Fitting an antibody to polynucleotide kinase

This site on polynucleotide kinase mixes greasy helix side chains, exposed loop backbone and charged groups. A binder must cover that patchwork while compensating for the water it strips from polar atoms. All structures and binding outcomes here are computational predictions, with no experimental measurements behind them.

Target: MSGWIGVDLDGTLARYDRWRGPEHIGEPIKPMLERVKSWLMQGQEVRIFTARASIPEYIPHVERWLEKNGLAGLEITNVKDFRMIELWDDRCVQVMTNKGQPIRTKGLWRDNLRKLLVKL

Starting antibody Fv: VH: EVQLVESGGGLVQPGGSLRLSCAASGFFSFLYSMNWVRQAPGKGLEWVGEIKSIYDGGTTHYAESVKGRFTISRDDSKNSLYLQMNSLKTEDTAVYYCARLDFRWSSPLKILHGFDPWGQGTTVTVSS VL: DIVMTQTPLSLSVTPGQPASISCKSSQSLDYNGKYNLLNWVLQKPGQSPQRLIYEASKRASGVPDRFSGSGSGTDFTLKISRVEAEDVGVYYCMQSLGLATFGQGTKLEIK

Here is the predicted structure of the unmutated complex.
Amino acid sequence: MSGWIGVDLDGTLARYDRWRGPEHIGEPIKPMLERVKSWLMQGQEVRIFTARASIPEYIPHVERWLEKNGLAGLEITNVKDFRMIELWDDRCVQVMTNKGQPIRTKGLWRDNLRKLLVKL
Amino acid sequence: EVQLVESGGGLVQPGGSLRLSCAASGFFSFLYSMNWVRQAPGKGLEWVGEIKSIYDGGTTHYAESVKGRFTISRDDSKNSLYLQMNSLKTEDTAVYYCARLDFRWSSPLKILHGFDPWGQGTTVTVSS
Amino acid sequence: DIVMTQTPLSLSVTPGQPASISCKSSQSLDYNGKYNLLNWVLQKPGQSPQRLIYEASKRASGVPDRFSGSGSGTDFTLKISRVEAEDVGVYYCMQSLGLATFGQGTKLEIK
């Protein structure tokens, strides 16, 4: 495997309702935590892809959270590179390759006038 | 809660073989360089060898004193590390420790932090 | 291999007094112009080794602030500002720039 999967922290891997400072990271979201562990056991490279990585002083708190939850050693980054193969994030919209059209239903209520096109 | 537990030590005659095991818990050992370090009675610490993280090629490296006689391997499904010791000599008598080579990311660099954790050690005695 | 040389090999210290251990490497332990990959390890009597200092000067979790590391390049020092009875053991310097190597050890005893 030559590529890595990016996994967002707040709202994807850890429970999140609002910012409570850099030392606070919510409880792990079990389905996503187990998914990441399964990927690692299959030889898939995973990186934690988080805005918290933009501030170096925040990274030790993320590292402690990862160790507490059995994910010590994963790279923590906010930089996309050419080896990133997919991103798991609760705040993204997947688009059709070369079409500029959303694939996921998360965007549908924001695009109410486009309901007919999705159903077709 | 990261832990390493060695097992498999015992009494062996010169020329014999022994296989040591190291069980890791609380982290995935394949993300790290995993190492064996030994200590002969009354002596200092001596590095024996390593197996690198799978992302660093998973290669093995050995101290000259054991090269060709000892083999390190891992079983990722059991989160375990092994040391196969062949053609044992009396000078191989020691407590054998398993140790994780710790690091932090300063992406894209790994900054190595020495060994943490260490296991409790397992004793190998090579004697007639 | 990178050779690590410790001095002294033995220390006998009155409780409450300072102690200092020197470690010299045969090659610079500088990494990327910013880091020195020198570690200090303590082995208390009857126990496994434990990490004390990493990156030459950073204390491992749970290590009291009376322990301090300093130095760069090839010359490093471990200091204990006030030795306590629990500090008895053998101290090793250890480099992690290349294939790991240890100093000979320094045995610390209480007078």

Numbering runs sequentially along each chain. At the start, heavy F28 and F30 rest against target L40 and M41, while heavy Y32, F103, W105 and S107 meet the target loop from A72 to E75. Each trial is compared with the baseline, the best design so far.

Q: Should I worry that heavy I54R might wreck binding?

A: No, it is predicted to enhance it. The isoleucine has no lasting contact, whereas arginine hydrogen-bonds to the backbone of target L40, plausibly thanks to its long reach. Heavy L31 also settles against target G73 and L74. The mutation is kept.

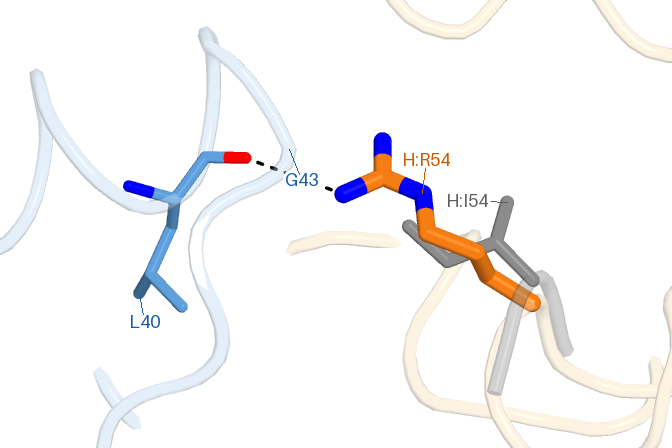
Heavy I54R near target L40 and G43, with the old side chain gray, the new one orange and target residues blue. Each close-up shows one of several predicted models, with close polar atoms joined by dashes; the description keeps to bonds found in a majority of the models.

Q: I'm curious: does heavy Y55K hold the target more firmly than the baseline does?

A: Yes, far more firmly, by prediction. Tyrosine merely leans on target E45, while lysine forms a salt bridge with it. That pairing apparently outweighs the like charge of nearby target R47. Elsewhere, heavy F30 gains contact with target M41, while heavy L31 loses its packing and heavy W105 a backbone hydrogen bond to target E63. The lysine joins the baseline.

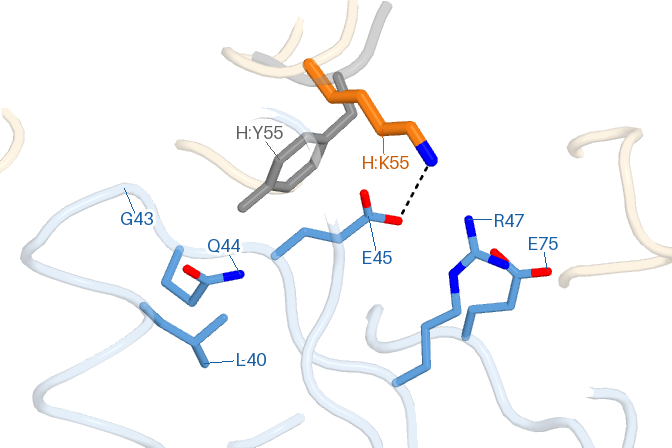
Heavy Y55K with target residues including E45, R47 and E75.

Q: Is heavy R54Y expected to increase affinity?

A: No, a large decrease is expected. The hydrogen bond to the target L40 backbone disappears, and tyrosine only grazes target G43. A rigid, neutral ring seems a poor substitute for a flexible, positive chain. Arginine stays.

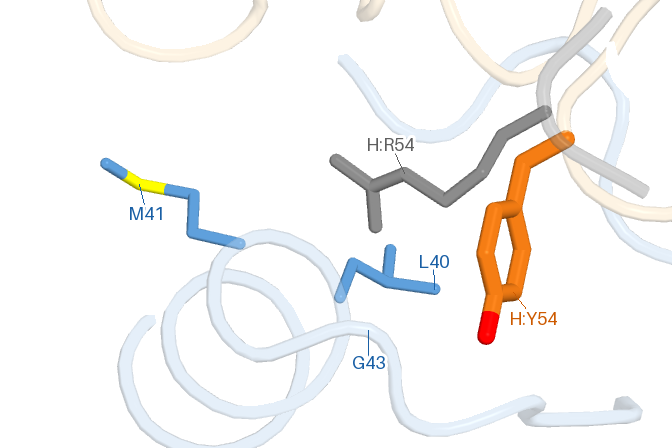
Heavy R54Y beside target L40, M41 and G43.

Q: I'm worried heavy F30V might spoil binding. Should I be?

A: Yes, binding is predicted to worsen sharply. Phenylalanine covers target L40 and M41, while valine scarcely reaches L40 and is probably too short for this hydrophobic patch. Heavy R54 also loses its hydrogen bond, and heavy V2 its contact with target E67. New contacts with target G43 and G73 do not compensate, so phenylalanine stays.

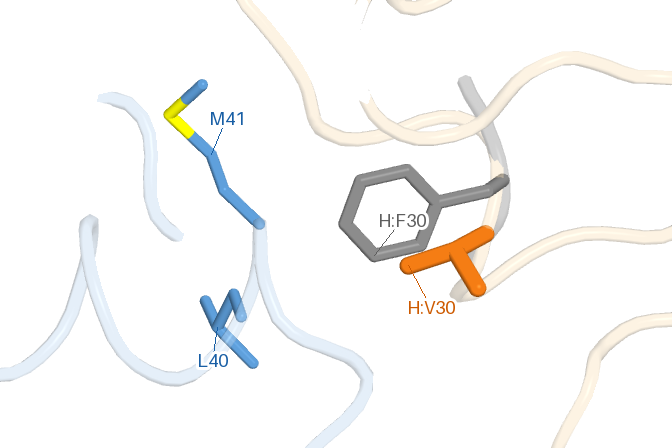
Heavy F30V beside target L40 and M41.

Q: Would you say heavy Y32F leaves the target more firmly bound?

A: Yes, modelled binding is firmer. Removing the hydroxyl sacrifices hydrogen bonds to the backbone of target A72 and G73, but the ring still lies against both. Those bonds may not repay the cost of taking the hydroxyl out of water. The mutation is carried forward.

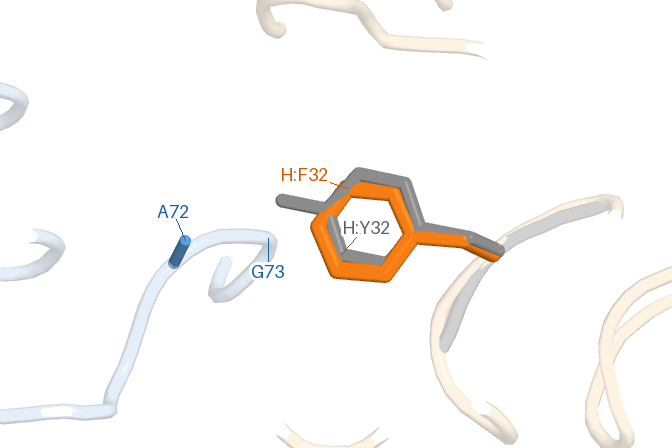
Heavy Y32F beside target A72 and G73.

Q: Should we expect heavy F27R to raise affinity?

A: No, a large drop is expected. The phenylalanine only brushes target G70, and the variant cannot be placed reliably on the target, so contacts do not explain the loss. The baseline stands.

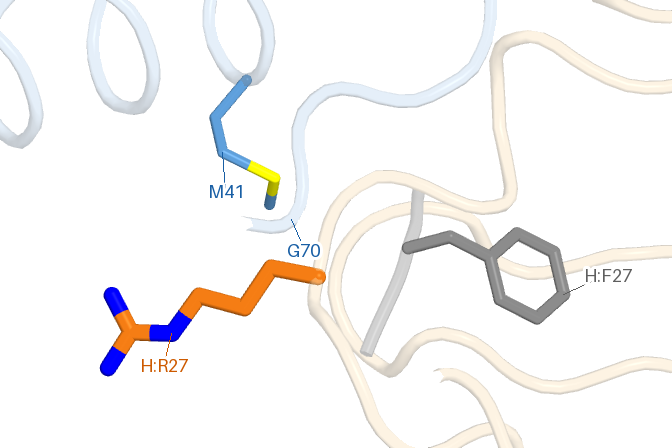
Heavy F27R, laid onto the earlier design's pose, with target M41 and G70.

Q: Is there reason to fear that heavy W105L harms binding?

A: Yes, binding is predicted to weaken. Leucine preserves the packing against target E75 but lacks the ring NH that lets tryptophan hydrogen-bond to the target G73 backbone. Losing that bond, or the broad ring, may be the cost. Leucine is not kept.

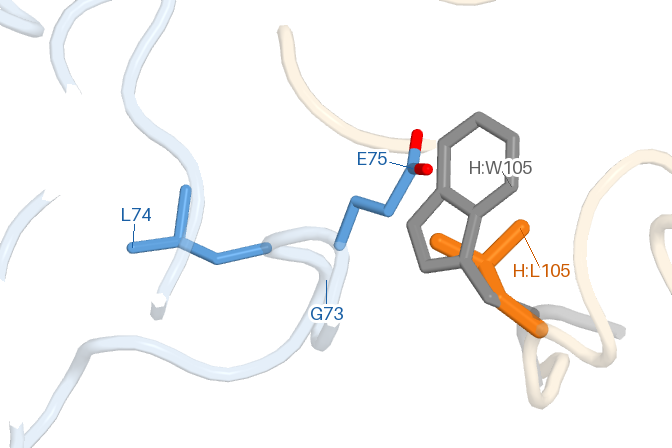
Heavy W105L beside target G73, L74 and E75.

Q: I'd welcome your view: does heavy W105K tighten the hold on the target?

A: No, the computed hold is looser. Lysine lies against target E75 without forming a salt bridge, so neighbouring opposite charges need not pair. The bond to target G73 goes, as does the one from heavy S107 to target E75. The baseline is unchanged.

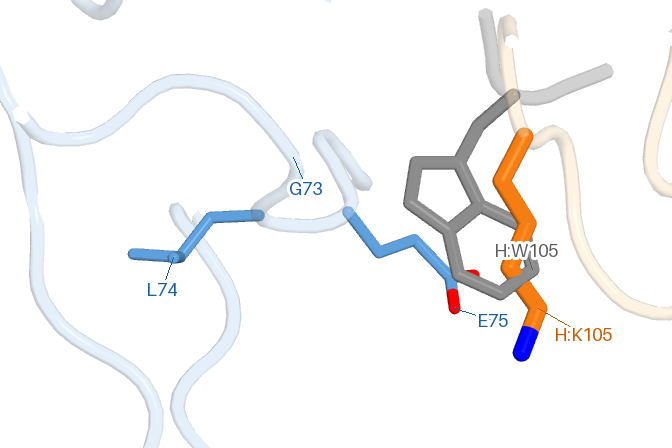
Heavy W105K beside target G73, L74 and E75.

Q: Is heavy W105Q+S107P+H113T expected to increase affinity?

A: Yes, an increase is expected. Heavy Q105 gives up the bond to target G73 but hydrogen-bonds to the backbone of target L74 and I76, a job suited to an amide. Its own backbone bonds to target E63, and it nestles against E63, E75 and I76. Heavy P107 trades serine's bond to target E75 for packing against target I59. Heavy position 113 makes no stable contact either way.

Heavy K55 also gains a salt bridge to target E75 and heavy L31 meets target L74, while heavy F30 leaves target M41. No single mutation can take the credit, and all three are kept.

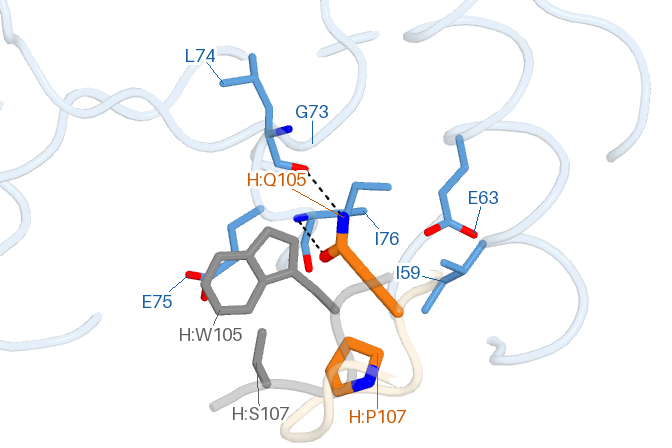
Heavy W105Q+S107P with target I59, E63 and G73 through I76.

Q: Should I be concerned that heavy L31Y could damage binding?

A: Yes, predicted binding is much worse. Tyrosine retains leucine's contacts with target G73 and L74 and adds L40, but heavy D102 now sits near the like charge of target E67. The bulkier ring may shift the fit unfavorably. Leucine stays.

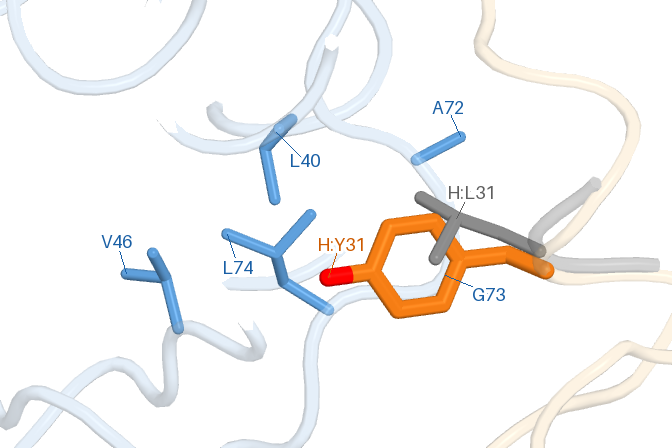
Heavy L31Y with target residues including L40, G73 and L74.

Q: I wonder, does heavy F32W grip the target more firmly than the baseline?

A: No, less firmly in the prediction. Tryptophan still covers target A72 and G73 and adds a hydrogen bond to the A72 backbone, while heavy F30 regains target M41. As with tyrosine, a larger, hydrogen-bonding side chain seems to suit this spot less than phenylalanine, which stays.

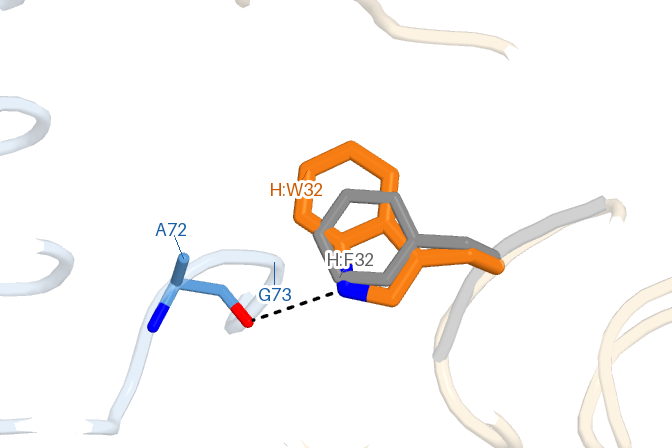
Heavy F32W beside target A72 and G73.

Q: Is higher affinity expected from heavy R54K?

A: No, essentially no change is expected. In this baseline arginine only skims target L40 and G43, and lysine skims G43. Given the isoleucine and tyrosine results, a flexible positive chain may matter more than a particular bond. Arginine is retained.

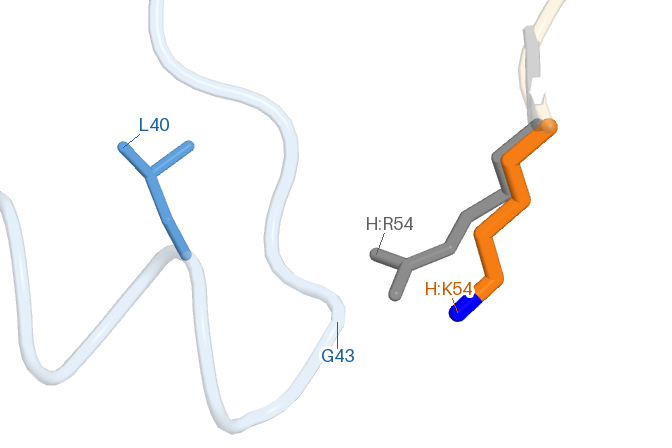
Heavy R54K beside target L40 and G43.

Q: Need I worry about heavy F103T undermining binding?

A: No, predicted binding is about the same. The ring's contact with target G73 gives way to a glancing one with target E63, and heavy L31 slips off target L74. The ring appears dispensable, but the baseline stands.

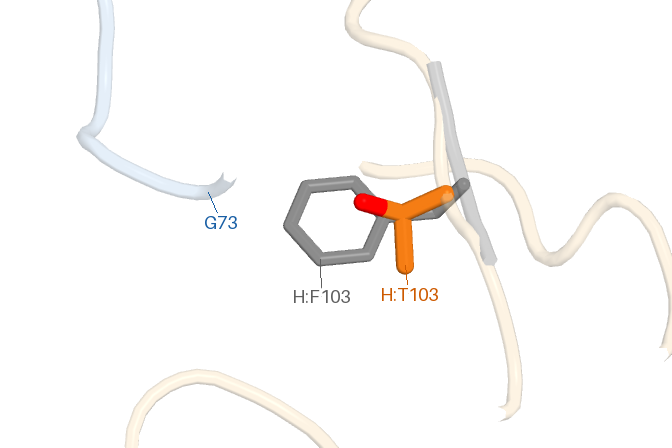
Heavy F103T beside target G73.

Q: Can you tell me whether heavy F28W+R100Q+F103W binds the target more firmly?

A: Its modelled hold is far weaker. Heavy W28 keeps target L40 and M41 but loses K37, heavy Q100 forfeits arginine's salt bridge with target E67, and heavy W103 still rests on target G73. Heavy V2 and L31 also lose contacts. The blame cannot be assigned to one mutation, and none is kept.

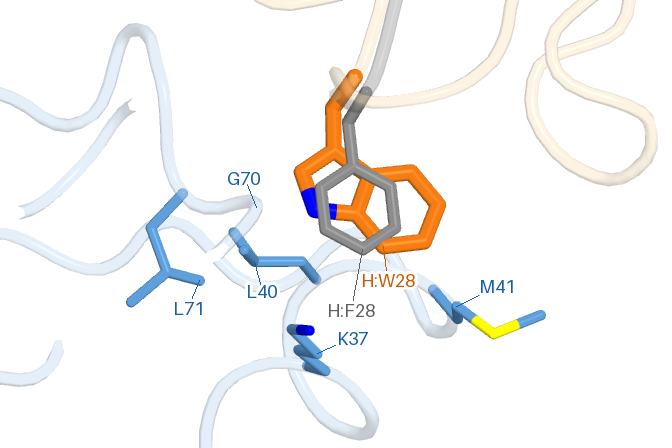
Heavy F28W with target residues including K37, L40 and M41.

The best design is heavy I54R+Y55K+Y32F+W105Q+S107P+H113T, with the light chain unchanged. It is predicted to bind far better than the start, through a confidently modelled interface.

Final sequence: VH: EVQLVESGGGLVQPGGSLRLSCAASGFFSFLFSMNWVRQAPGKGLEWVGEIKSRKDGGTTHYAESVKGRFTISRDDSKNSLYLQMNSLKTEDTAVYYCARLDFRQSPPLKILTGFDPWGQGTTVTVSS VL: DIVMTQTPLSLSVTPGQPASISCKSSQSLDYNGKYNLLNWVLQKPGQSPQRLIYEASKRASGVPDRFSGSGSGTDFTLKISRVEAEDVGVYYCMQSLGLATFGQGTKLEIK

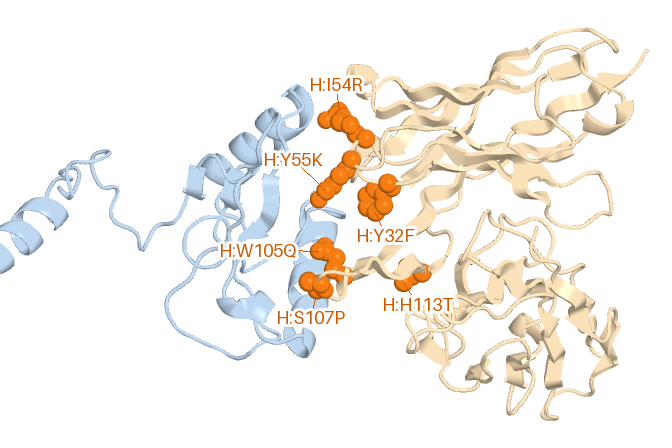
The final complex, with the target pale blue, the binder pale orange and side chains that differ from the start as orange spheres.

The predictions favor well-sized hydrophobic side chains in the first heavy loop: phenylalanines at heavy 28 and 30 against the target helix around L40, and heavy L31 and F32 over target A72 to L74. They also favor positive side chains, with heavy K55 pairing with target E45 and E75, heavy R100 with target E67, and arginine or lysine at heavy 54. Heavy Q105 along the target backbone and heavy P107 against target I59 are supported only by combined mutations, as are heavy F28 and R100. Heavy 103 tolerates threonine.

On the heavy chain, the predictions argue against arginine at 27, valine at 30, tyrosine at 31 or 54, hydrogen-bonding rings at 32, and leucine or lysine at 105.